Biochemist: The target is an MmcQ/YjbR family DNA-binding protein from Actinomycetota: MRARELRALCLEFNAAVEEFPFGPETSVFKVLGKMFALSALDGTPLTVNLKCDPDDAIRLREEHPAIAPGYHMNKRHWNTVTVGELPDRMVRELVEDSYDLVVAGLPRAERLRLDRG

The starting design is a 67-residue minibinder: SEEERRRLQARQKELYKQIVAVAEAKYGGAEAPEVKAIVAWMDEIEPNLNLETAVFQFEKMLAKLRQ

Predicted complex (target, then binder):
Amino acid sequence: MRARELRALCLEFNAAVEEFPFGPETSVFKVLGKMFALSALDGTPLTVNLKCDPDDAIRLREEHPAIAPGYHMNKRHWNTVTVGELPDRMVRELVEDSYDLVVAGLPRAERLRLDRG
Amino acid sequence: SEEERRRLQARQKELYKQIVAVAEAKYGGAEAPEVKAIVAWMDEIEPNLNLETAVFQFEKMLAKLRQ
């Protein structure tokens, strides 16, 4: 998966937007003000920081060399994924899981707004 | 180390207070949209970034506000 494809994937989710709260070099993908993915899309290797259930995060890091504790992130809740070292279907699943976790943490009124679409 | 972690936590809390105070003075109070945006930005950083990176971002913001 290339940088353009990763960016397009992150933007496919409902109400997803791209922002640059830390400067132009780092894309932050948010849903209703909450981060679910971060990437320096011009970086080599291509990586993305994704939110993850803490127990799943430990298991995934043990199983996959491409998955490491979140760089610059709260490592309990964030992984850094080296995108080119995993199957594209797995990267898509990890991004979706991050989005779903963030949505699940939204206030109920905000979650209902997303369901109305 | 544990001592470094406590130092960074204390520094983050102090920076948060300083940023709020400076932003409120600059933009005319807590209800100014610029102040609300800065507070929302800090509130999103705290649970998601590690302590060292969060402190760095807060120091950068404070310096920007004081220009």
């Amino acid at each position: 998966m290339r940088a353009r494809e990763l960016r397009a994937l992150c933007l496919e989710f409902n109400a997803a937007v791209e922002e640059f709260p830390f400067g132009p070099e780092t894309s932050v993908f948010k849903v209703l003000g909450k981060m679910f993915a971060l990437s320096a899309l011009d970086g080599t290797p291509l990586t993305v920081n994704l939110k993850c259930d803490p127990d799943d995060a430990i298991r995934l890091r043990e199983e996959h060399p491409a998955i490491a504790p979140g760089y610059h992130m709260n490592k309990r809740h964030w992984n850094t994924v080296t995108v080119g070292e995993l199957p594209d279907r797995m990267v898509r699943e990890l991004v979706e899981d991050s989005y779903d976790l963030v949505v699940a943490g939204l206030p109920r009124a905000e979650r209902l707004r997303l369901d109305r679409g | 180390s544990e001592e470094e972690r406590r130092r960074l936590q204390a520094r983050q809390k102090e920076l948060y207070k300083q940023i709020v105070a400076v932003a409120e003075a600059k933009y005319g109070g807590a209800e100014a949209p610029e102040v609300k945006a800065i507070v929302a930005w800090m509130d999103e950083i705290e649970p998601n970034l590690n302590l060292e990176t969060a402190v760095f971002q807060f120091e950068k913001m404070l310096a920007k506000l004081r220009q």

Where do they meet?

Structural biologist: The target's site spans Lys34, Met35, Lys51 and Trp78 on strands, and Pro21, Phe22, Gly33 and His72 through Lys75 in loops. The binder presents helices 2 and 3 and the loop between them. Every structure and binding effect here is computed, not measured.

Biochemist: Each trial edits the working design, the best so far. What about p.Trp41Leu? This helix 2 tryptophan hydrogen-bonds to the backbone of target Pro21.

Structural biologist: It ranks far lower, with no reliable binding arrangement. Leucine cannot donate that bond, which may matter in this sequence.

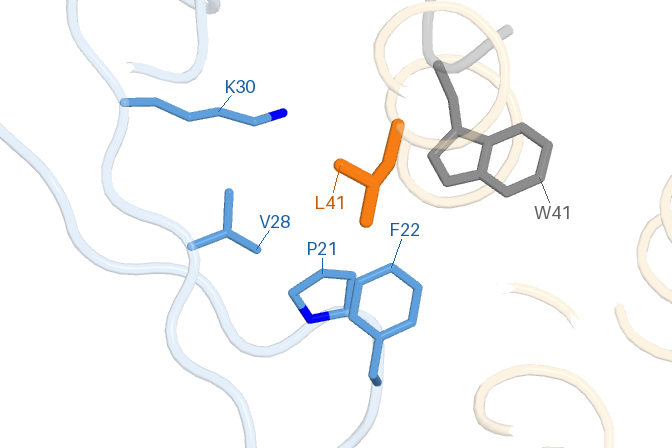
The p.Trp41Leu edit near target Pro21 and Phe22, with the old side chain gray, the new one orange and target residues blue. Here and below, any dashes link polar atoms that lie close in one sampled model; the text counts only contacts that most of the models share.

Biochemist: And p.Asn48Phe? Asn48, in helix 2, lies against target Met35 and Trp78, hydrogen-bonds to Trp78, and pairs backbones with target Asn74.

Structural biologist: Predicted binding is far weaker, and the placement is uncertain. A bulky ring probably suits this spot poorly, and it lacks the hydrogen-bonding amide.

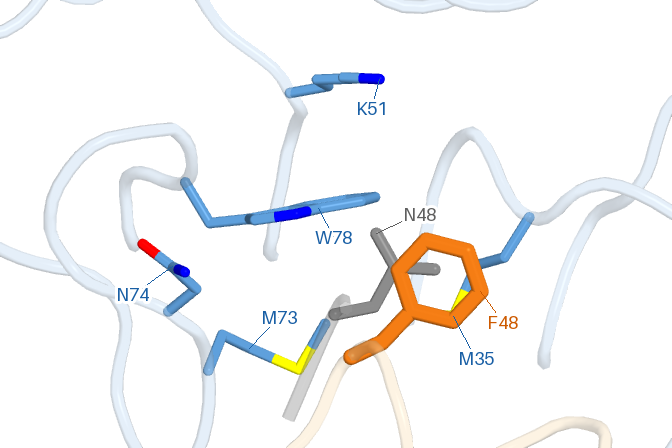
The p.Asn48Phe edit with target Met35, Asn74 and Trp78.

Biochemist: Glu44, also in helix 2, rests against target Lys34 and Met35, forming a salt bridge with the lysine and a hydrogen bond to the methionine's backbone. What does p.Glu44Lys do?

Structural biologist: The predicted effect is strongly negative, leaving no trustworthy pose. Lysine brings like charges together and cannot accept a hydrogen bond.

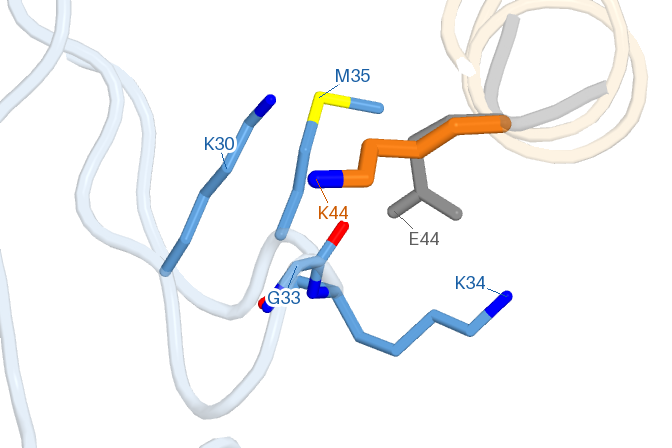
The p.Glu44Lys variant laid onto the earlier design's pose, beside target Lys34 and Met35.

Biochemist: And p.Glu44Ala, trimming that same side chain?

Structural biologist: It ranks far lower, again without a dependable pose. Alanine adds no repulsion, so losing glutamate's contacts seems costly in itself.

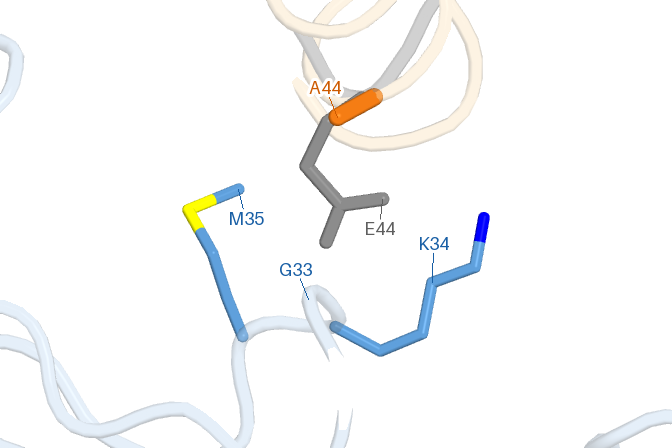
The p.Glu44Ala variant laid onto the earlier design's pose, beside target Lys34 and Met35.

Biochemist: How about p.Asn48Val, beside target Met35 and Trp78?

Structural biologist: Predicted affinity decreases sharply, and the docking is unreliable. Valine is small, so the missing polar group may matter as well as shape.

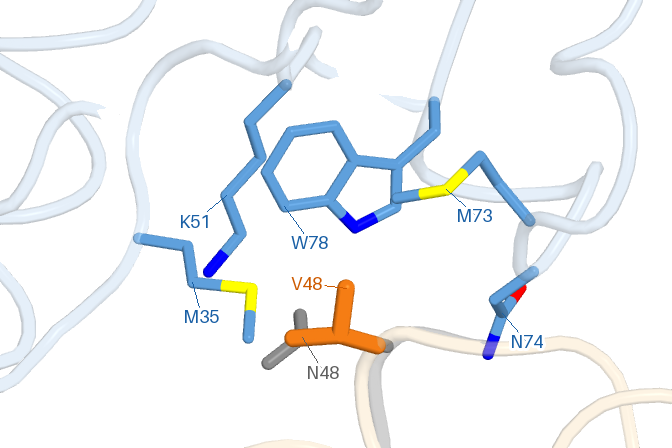
The p.Asn48Val edit with target Met35, Asn74 and Trp78.

Biochemist: What if p.Glu44Trp replaces the acid facing target Lys34 and Met35?

Structural biologist: It is predicted to bind much worse, with no convincing placement. Extra nonpolar surface apparently cannot replace a slender hydrogen-bond acceptor.

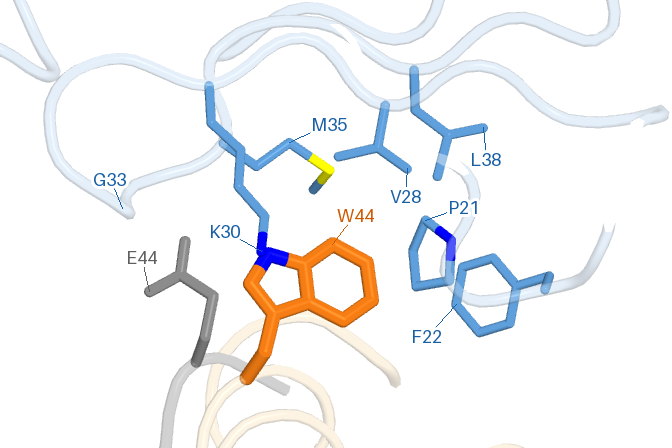
The p.Glu44Trp edit with target Phe22, Gly33 and Met35.

Biochemist: Leu49, in the binder's loop, nestles against target Phe22 and Met73. How does p.Leu49Trp fare?

Structural biologist: It ranks much lower, and its position on the target is unresolved. The indole is probably too big for this hydrophobic niche.

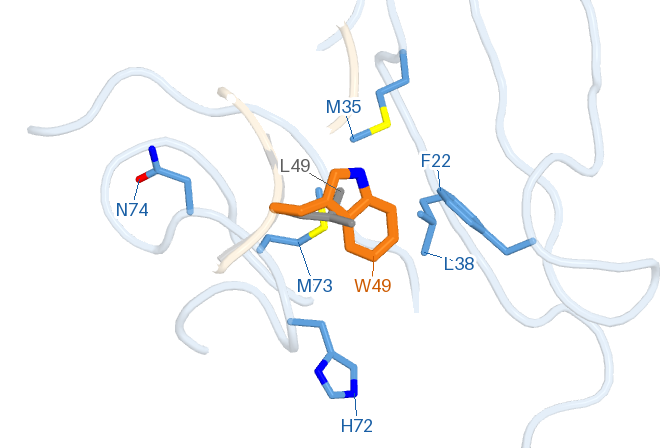
The p.Leu49Trp edit with target Phe22, Met35 and Met73.

Biochemist: In helix 3, Gln57 leans on target Phe22. What about p.Gln57Glu?

Structural biologist: Predicted binding is essentially unchanged, so Gln57 stays. Glutamate keeps the contact, suggesting that shape matters more here than charge.

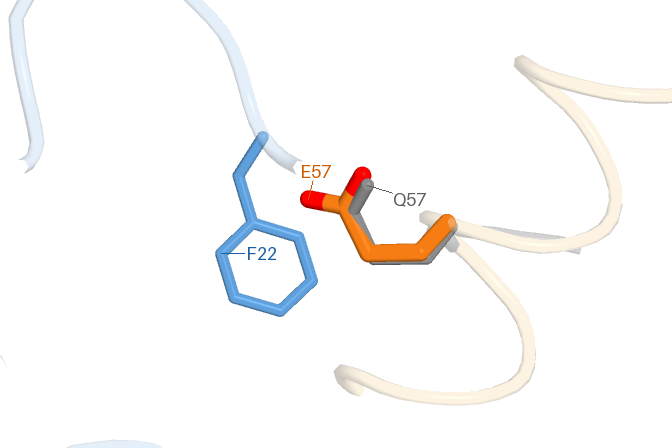
The p.Gln57Glu edit with target Phe22.

Biochemist: Loop residue Asn50 sits against target His72, and their backbones hydrogen-bond. What does p.Asn50Lys do?

Structural biologist: Predicted affinity decreases. Lysine retains those contacts and reaches target Met73, but binder Trp41 loses its bond to target Pro21. A positive charge may be unwelcome near target Lys75.

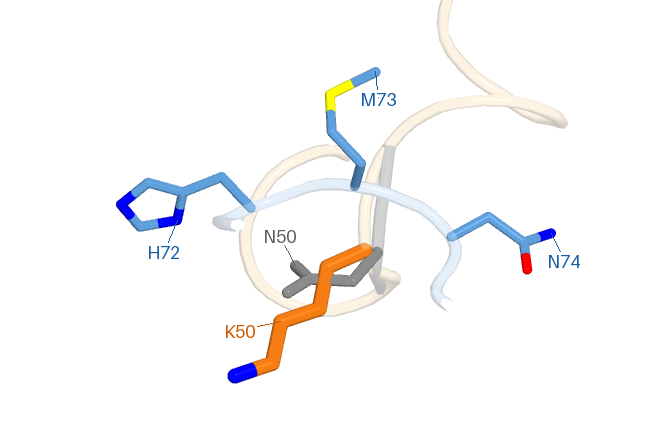
The p.Asn50Lys edit with target His72, Met73 and Asn74.

Biochemist: And p.Lys60Gly? This helix 3 lysine only grazes target Phe22.

Structural biologist: The predicted effect is strongly negative. Glycine makes no lasting contact, and Trp41's bond to target Pro21 disappears. So light a contact hardly explains the drop; glycine may loosen the helix.

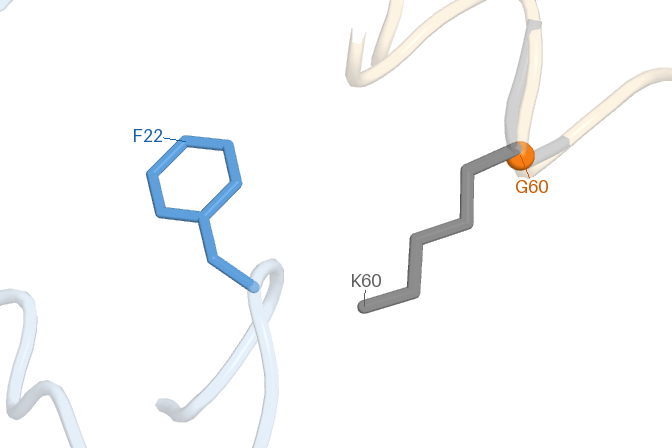
The p.Lys60Gly edit with target Phe22.

Biochemist: What about p.Asn50Asp, at the residue paired with target His72?

Structural biologist: It ranks higher and becomes the working design. Aspartate keeps the His72 contacts and adds a salt bridge to target Lys75, which plausibly helps. Trp41's hydrogen bond is lost here too, so that bond is not always needed.

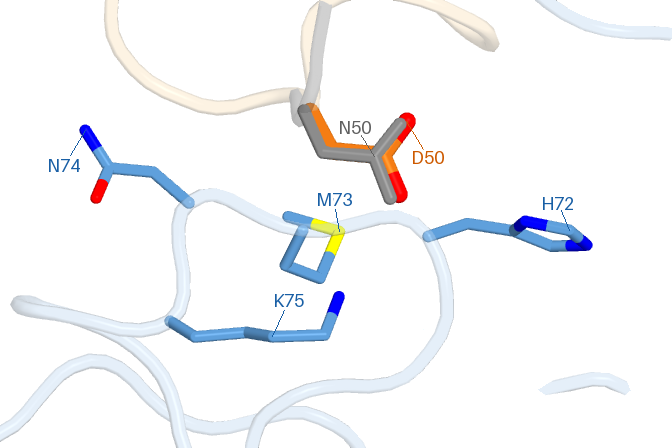
The p.Asn50Asp edit with target His72 and Lys75.

Biochemist: With Asp50 in place, how does p.Glu44Ala fare? Glutamate still engages target Lys34 and Met35.

Structural biologist: Predicted binding is weaker, though the drop is milder than before. Alanine just brushes target Gly33 and Met35. Trp41 regains its bond, while binder Pro47 loses its backbone hydrogen bond to target Asn74. Alanine seems too short to anchor this stretch.

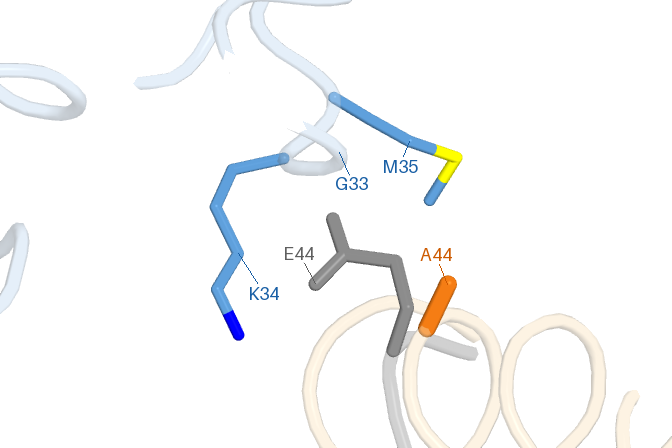
The p.Glu44Ala edit with target Gly33, Lys34 and Met35.

Biochemist: And p.Pro47Glu, at that helix 2 proline bonded to target Asn74?

Structural biologist: It ranks about level, so proline stays. Glutamate trades that bond for salt bridges to target Lys34 and Lys51, and Trp41's bond returns. The gains and losses may cancel.

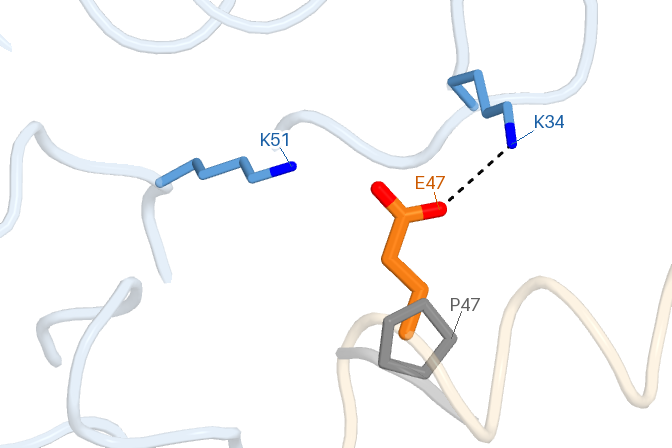
The p.Pro47Glu edit with target Lys34 and Lys51.

Biochemist: Asp50 contacts target His72 and Lys75. What happens with p.Asp50Val?

Structural biologist: Predicted affinity holds about steady, and Asp50 remains. Valine loses the salt bridge but keeps the His72 contacts and meets target Met73, while Trp41 settles against target Pro21, Phe22 and Lys30. Packing may compensate, so negative charge is not essential.

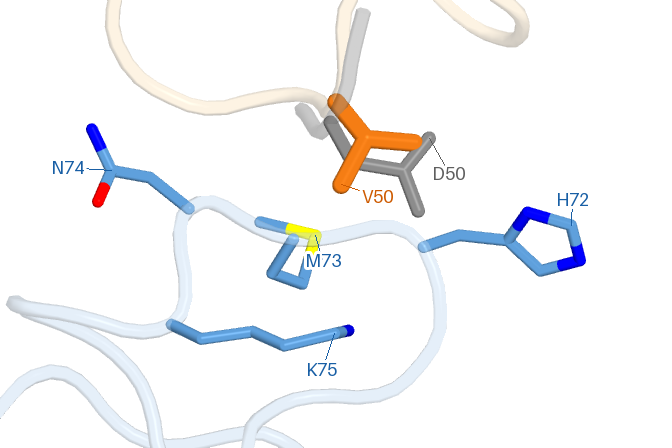
The p.Asp50Val edit with target His72, Met73 and Lys75.

Biochemist: How about p.Asn48His, where asparagine touches target Met35, Asn74 and Trp78?

Structural biologist: It is predicted to bind worse. Histidine keeps the same contacts, hydrogen bonds included, so they don't explain the loss. Its larger ring may fit less comfortably.

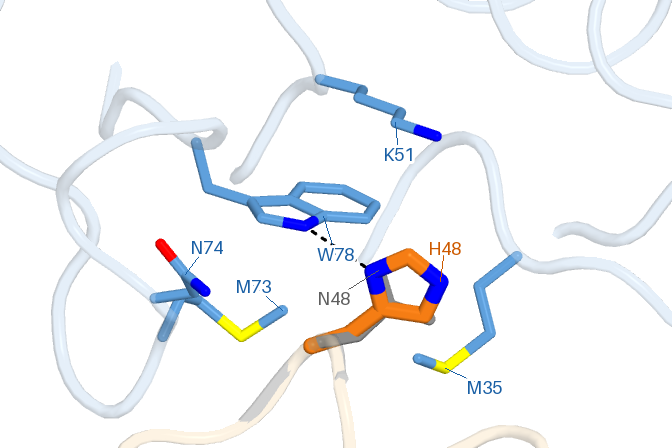
The p.Asn48His edit with target Met35, Asn74 and Trp78.

Biochemist: And p.Glu44Arg, at the salt bridge to target Lys34?

Structural biologist: It ranks far lower, without a credible pose. Like lysine, arginine probably repels Lys34 and offers the target backbone no acceptor.

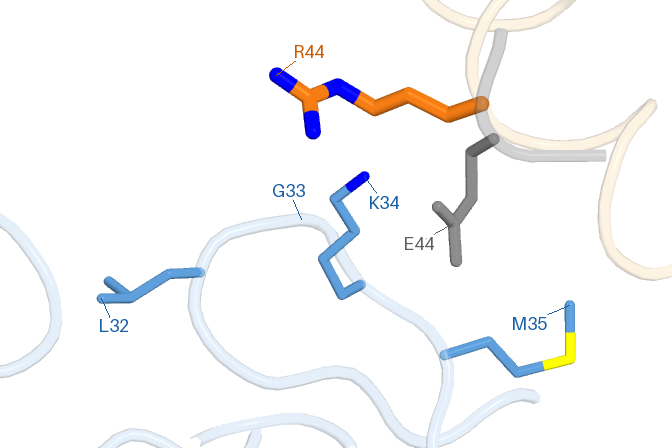
The p.Glu44Arg edit with target Gly33, Lys34 and Met35.

Biochemist: What does p.Leu49Tyr do to the leucine's fit against target Phe22 and Met73?

Structural biologist: Predicted affinity decreases steeply. Tyrosine touches both and reaches target Met35 and Leu38 too, but broader contact need not mean better fit. As with tryptophan, I suspect crowding.

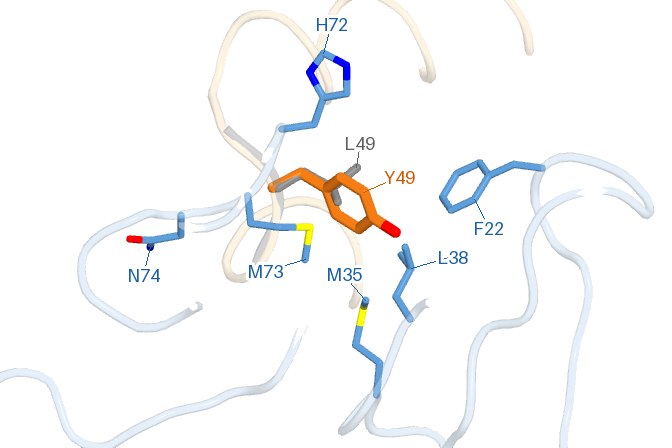
The p.Leu49Tyr edit with target Phe22, Met35, Leu38 and Met73.

Biochemist: And p.Glu44Gln, where glutamate holds target Lys34 and the Met35 backbone?

Structural biologist: The predicted effect is neutral, so Glu44 stays. Glutamine loses the salt bridge but preserves the packing and the Met35 hydrogen bond, and Trp41's bond reappears. Length and a hydrogen-bond acceptor therefore seem more important than negative charge.

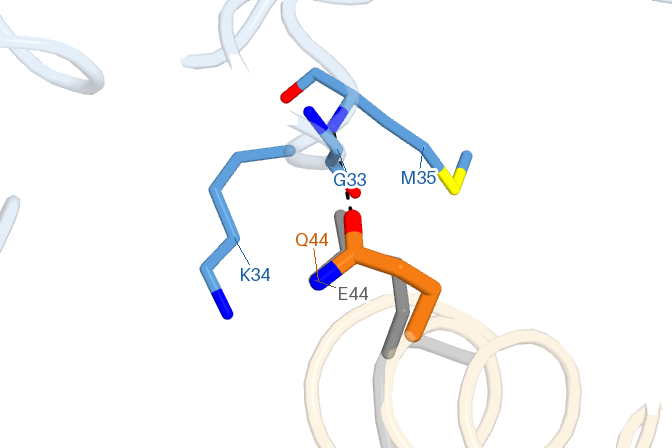
The p.Glu44Gln edit with target Lys34 and Met35.

Biochemist: What about p.Trp41Leu in the present working design, where tryptophan only skims target Pro21 and Phe22?

Structural biologist: Predicted binding is stronger, and this becomes the working design. Leucine sits against Pro21, and binder Lys60 gains a hydrogen bond to the backbone of target Phe22. The same edit ranks far lower alongside Asn50. With Asp50, tryptophan's bond is already absent, so the swap probably sacrifices little and may let the helices settle closer.

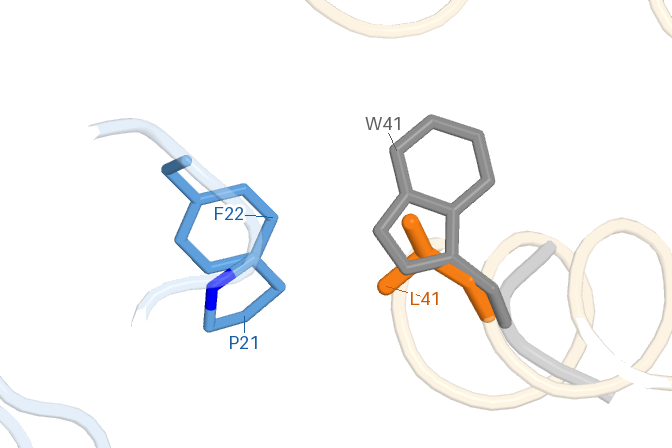
The p.Trp41Leu edit with target Pro21 and Phe22.

Biochemist: Which design is best overall?

Structural biologist: The one carrying p.Trp41Leu/p.Asn50Asp ranks far higher than the start and has a confidently predicted interface. Its sequence is: SEEERRRLQARQKELYKQIVAVAEAKYGGAEAPEVKAIVALMDEIEPNLDLETAVFQFEKMLAKLRQ

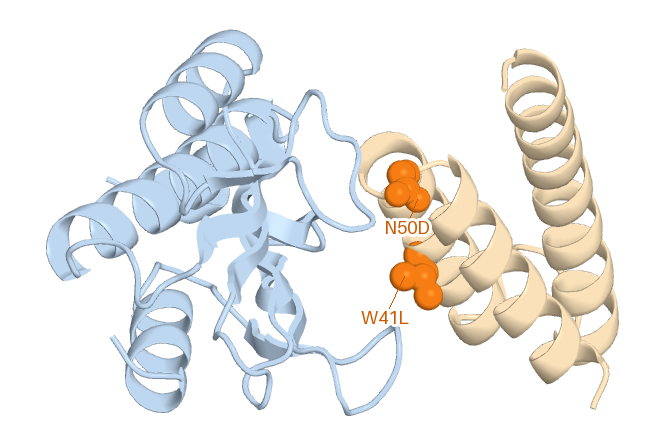
The final complex, with the target pale blue, the binder pale orange and the side chains changed by p.Trp41Leu/p.Asn50Asp as orange spheres.

Biochemist: So what does this target want from a binder?

Structural biologist: The predictions favor glutamate or glutamine at binder position 44, reaching the backbone of target Met35, and a compact, polar Asn48 beside target Trp78. Leu49 suits the niche at target Phe22 and Met73. Position 50 pairs backbones with target His72, and aspartate or valine serves there. Leu41 against target Pro21 is favored with Asp50, but not with Asn50.

Binder Ile45, Gln57 and Lys60 surround target Phe22, and binder Thr53 hydrogen-bonds to target His72, though positions 45 and 53 are untested. Positions 47 and 57 tolerate glutamate.

The predictions argue against positive charge at 44 or 50, alanine or tryptophan at 44, nonpolar or larger residues at 48, big aromatics at 49 and glycine at 60.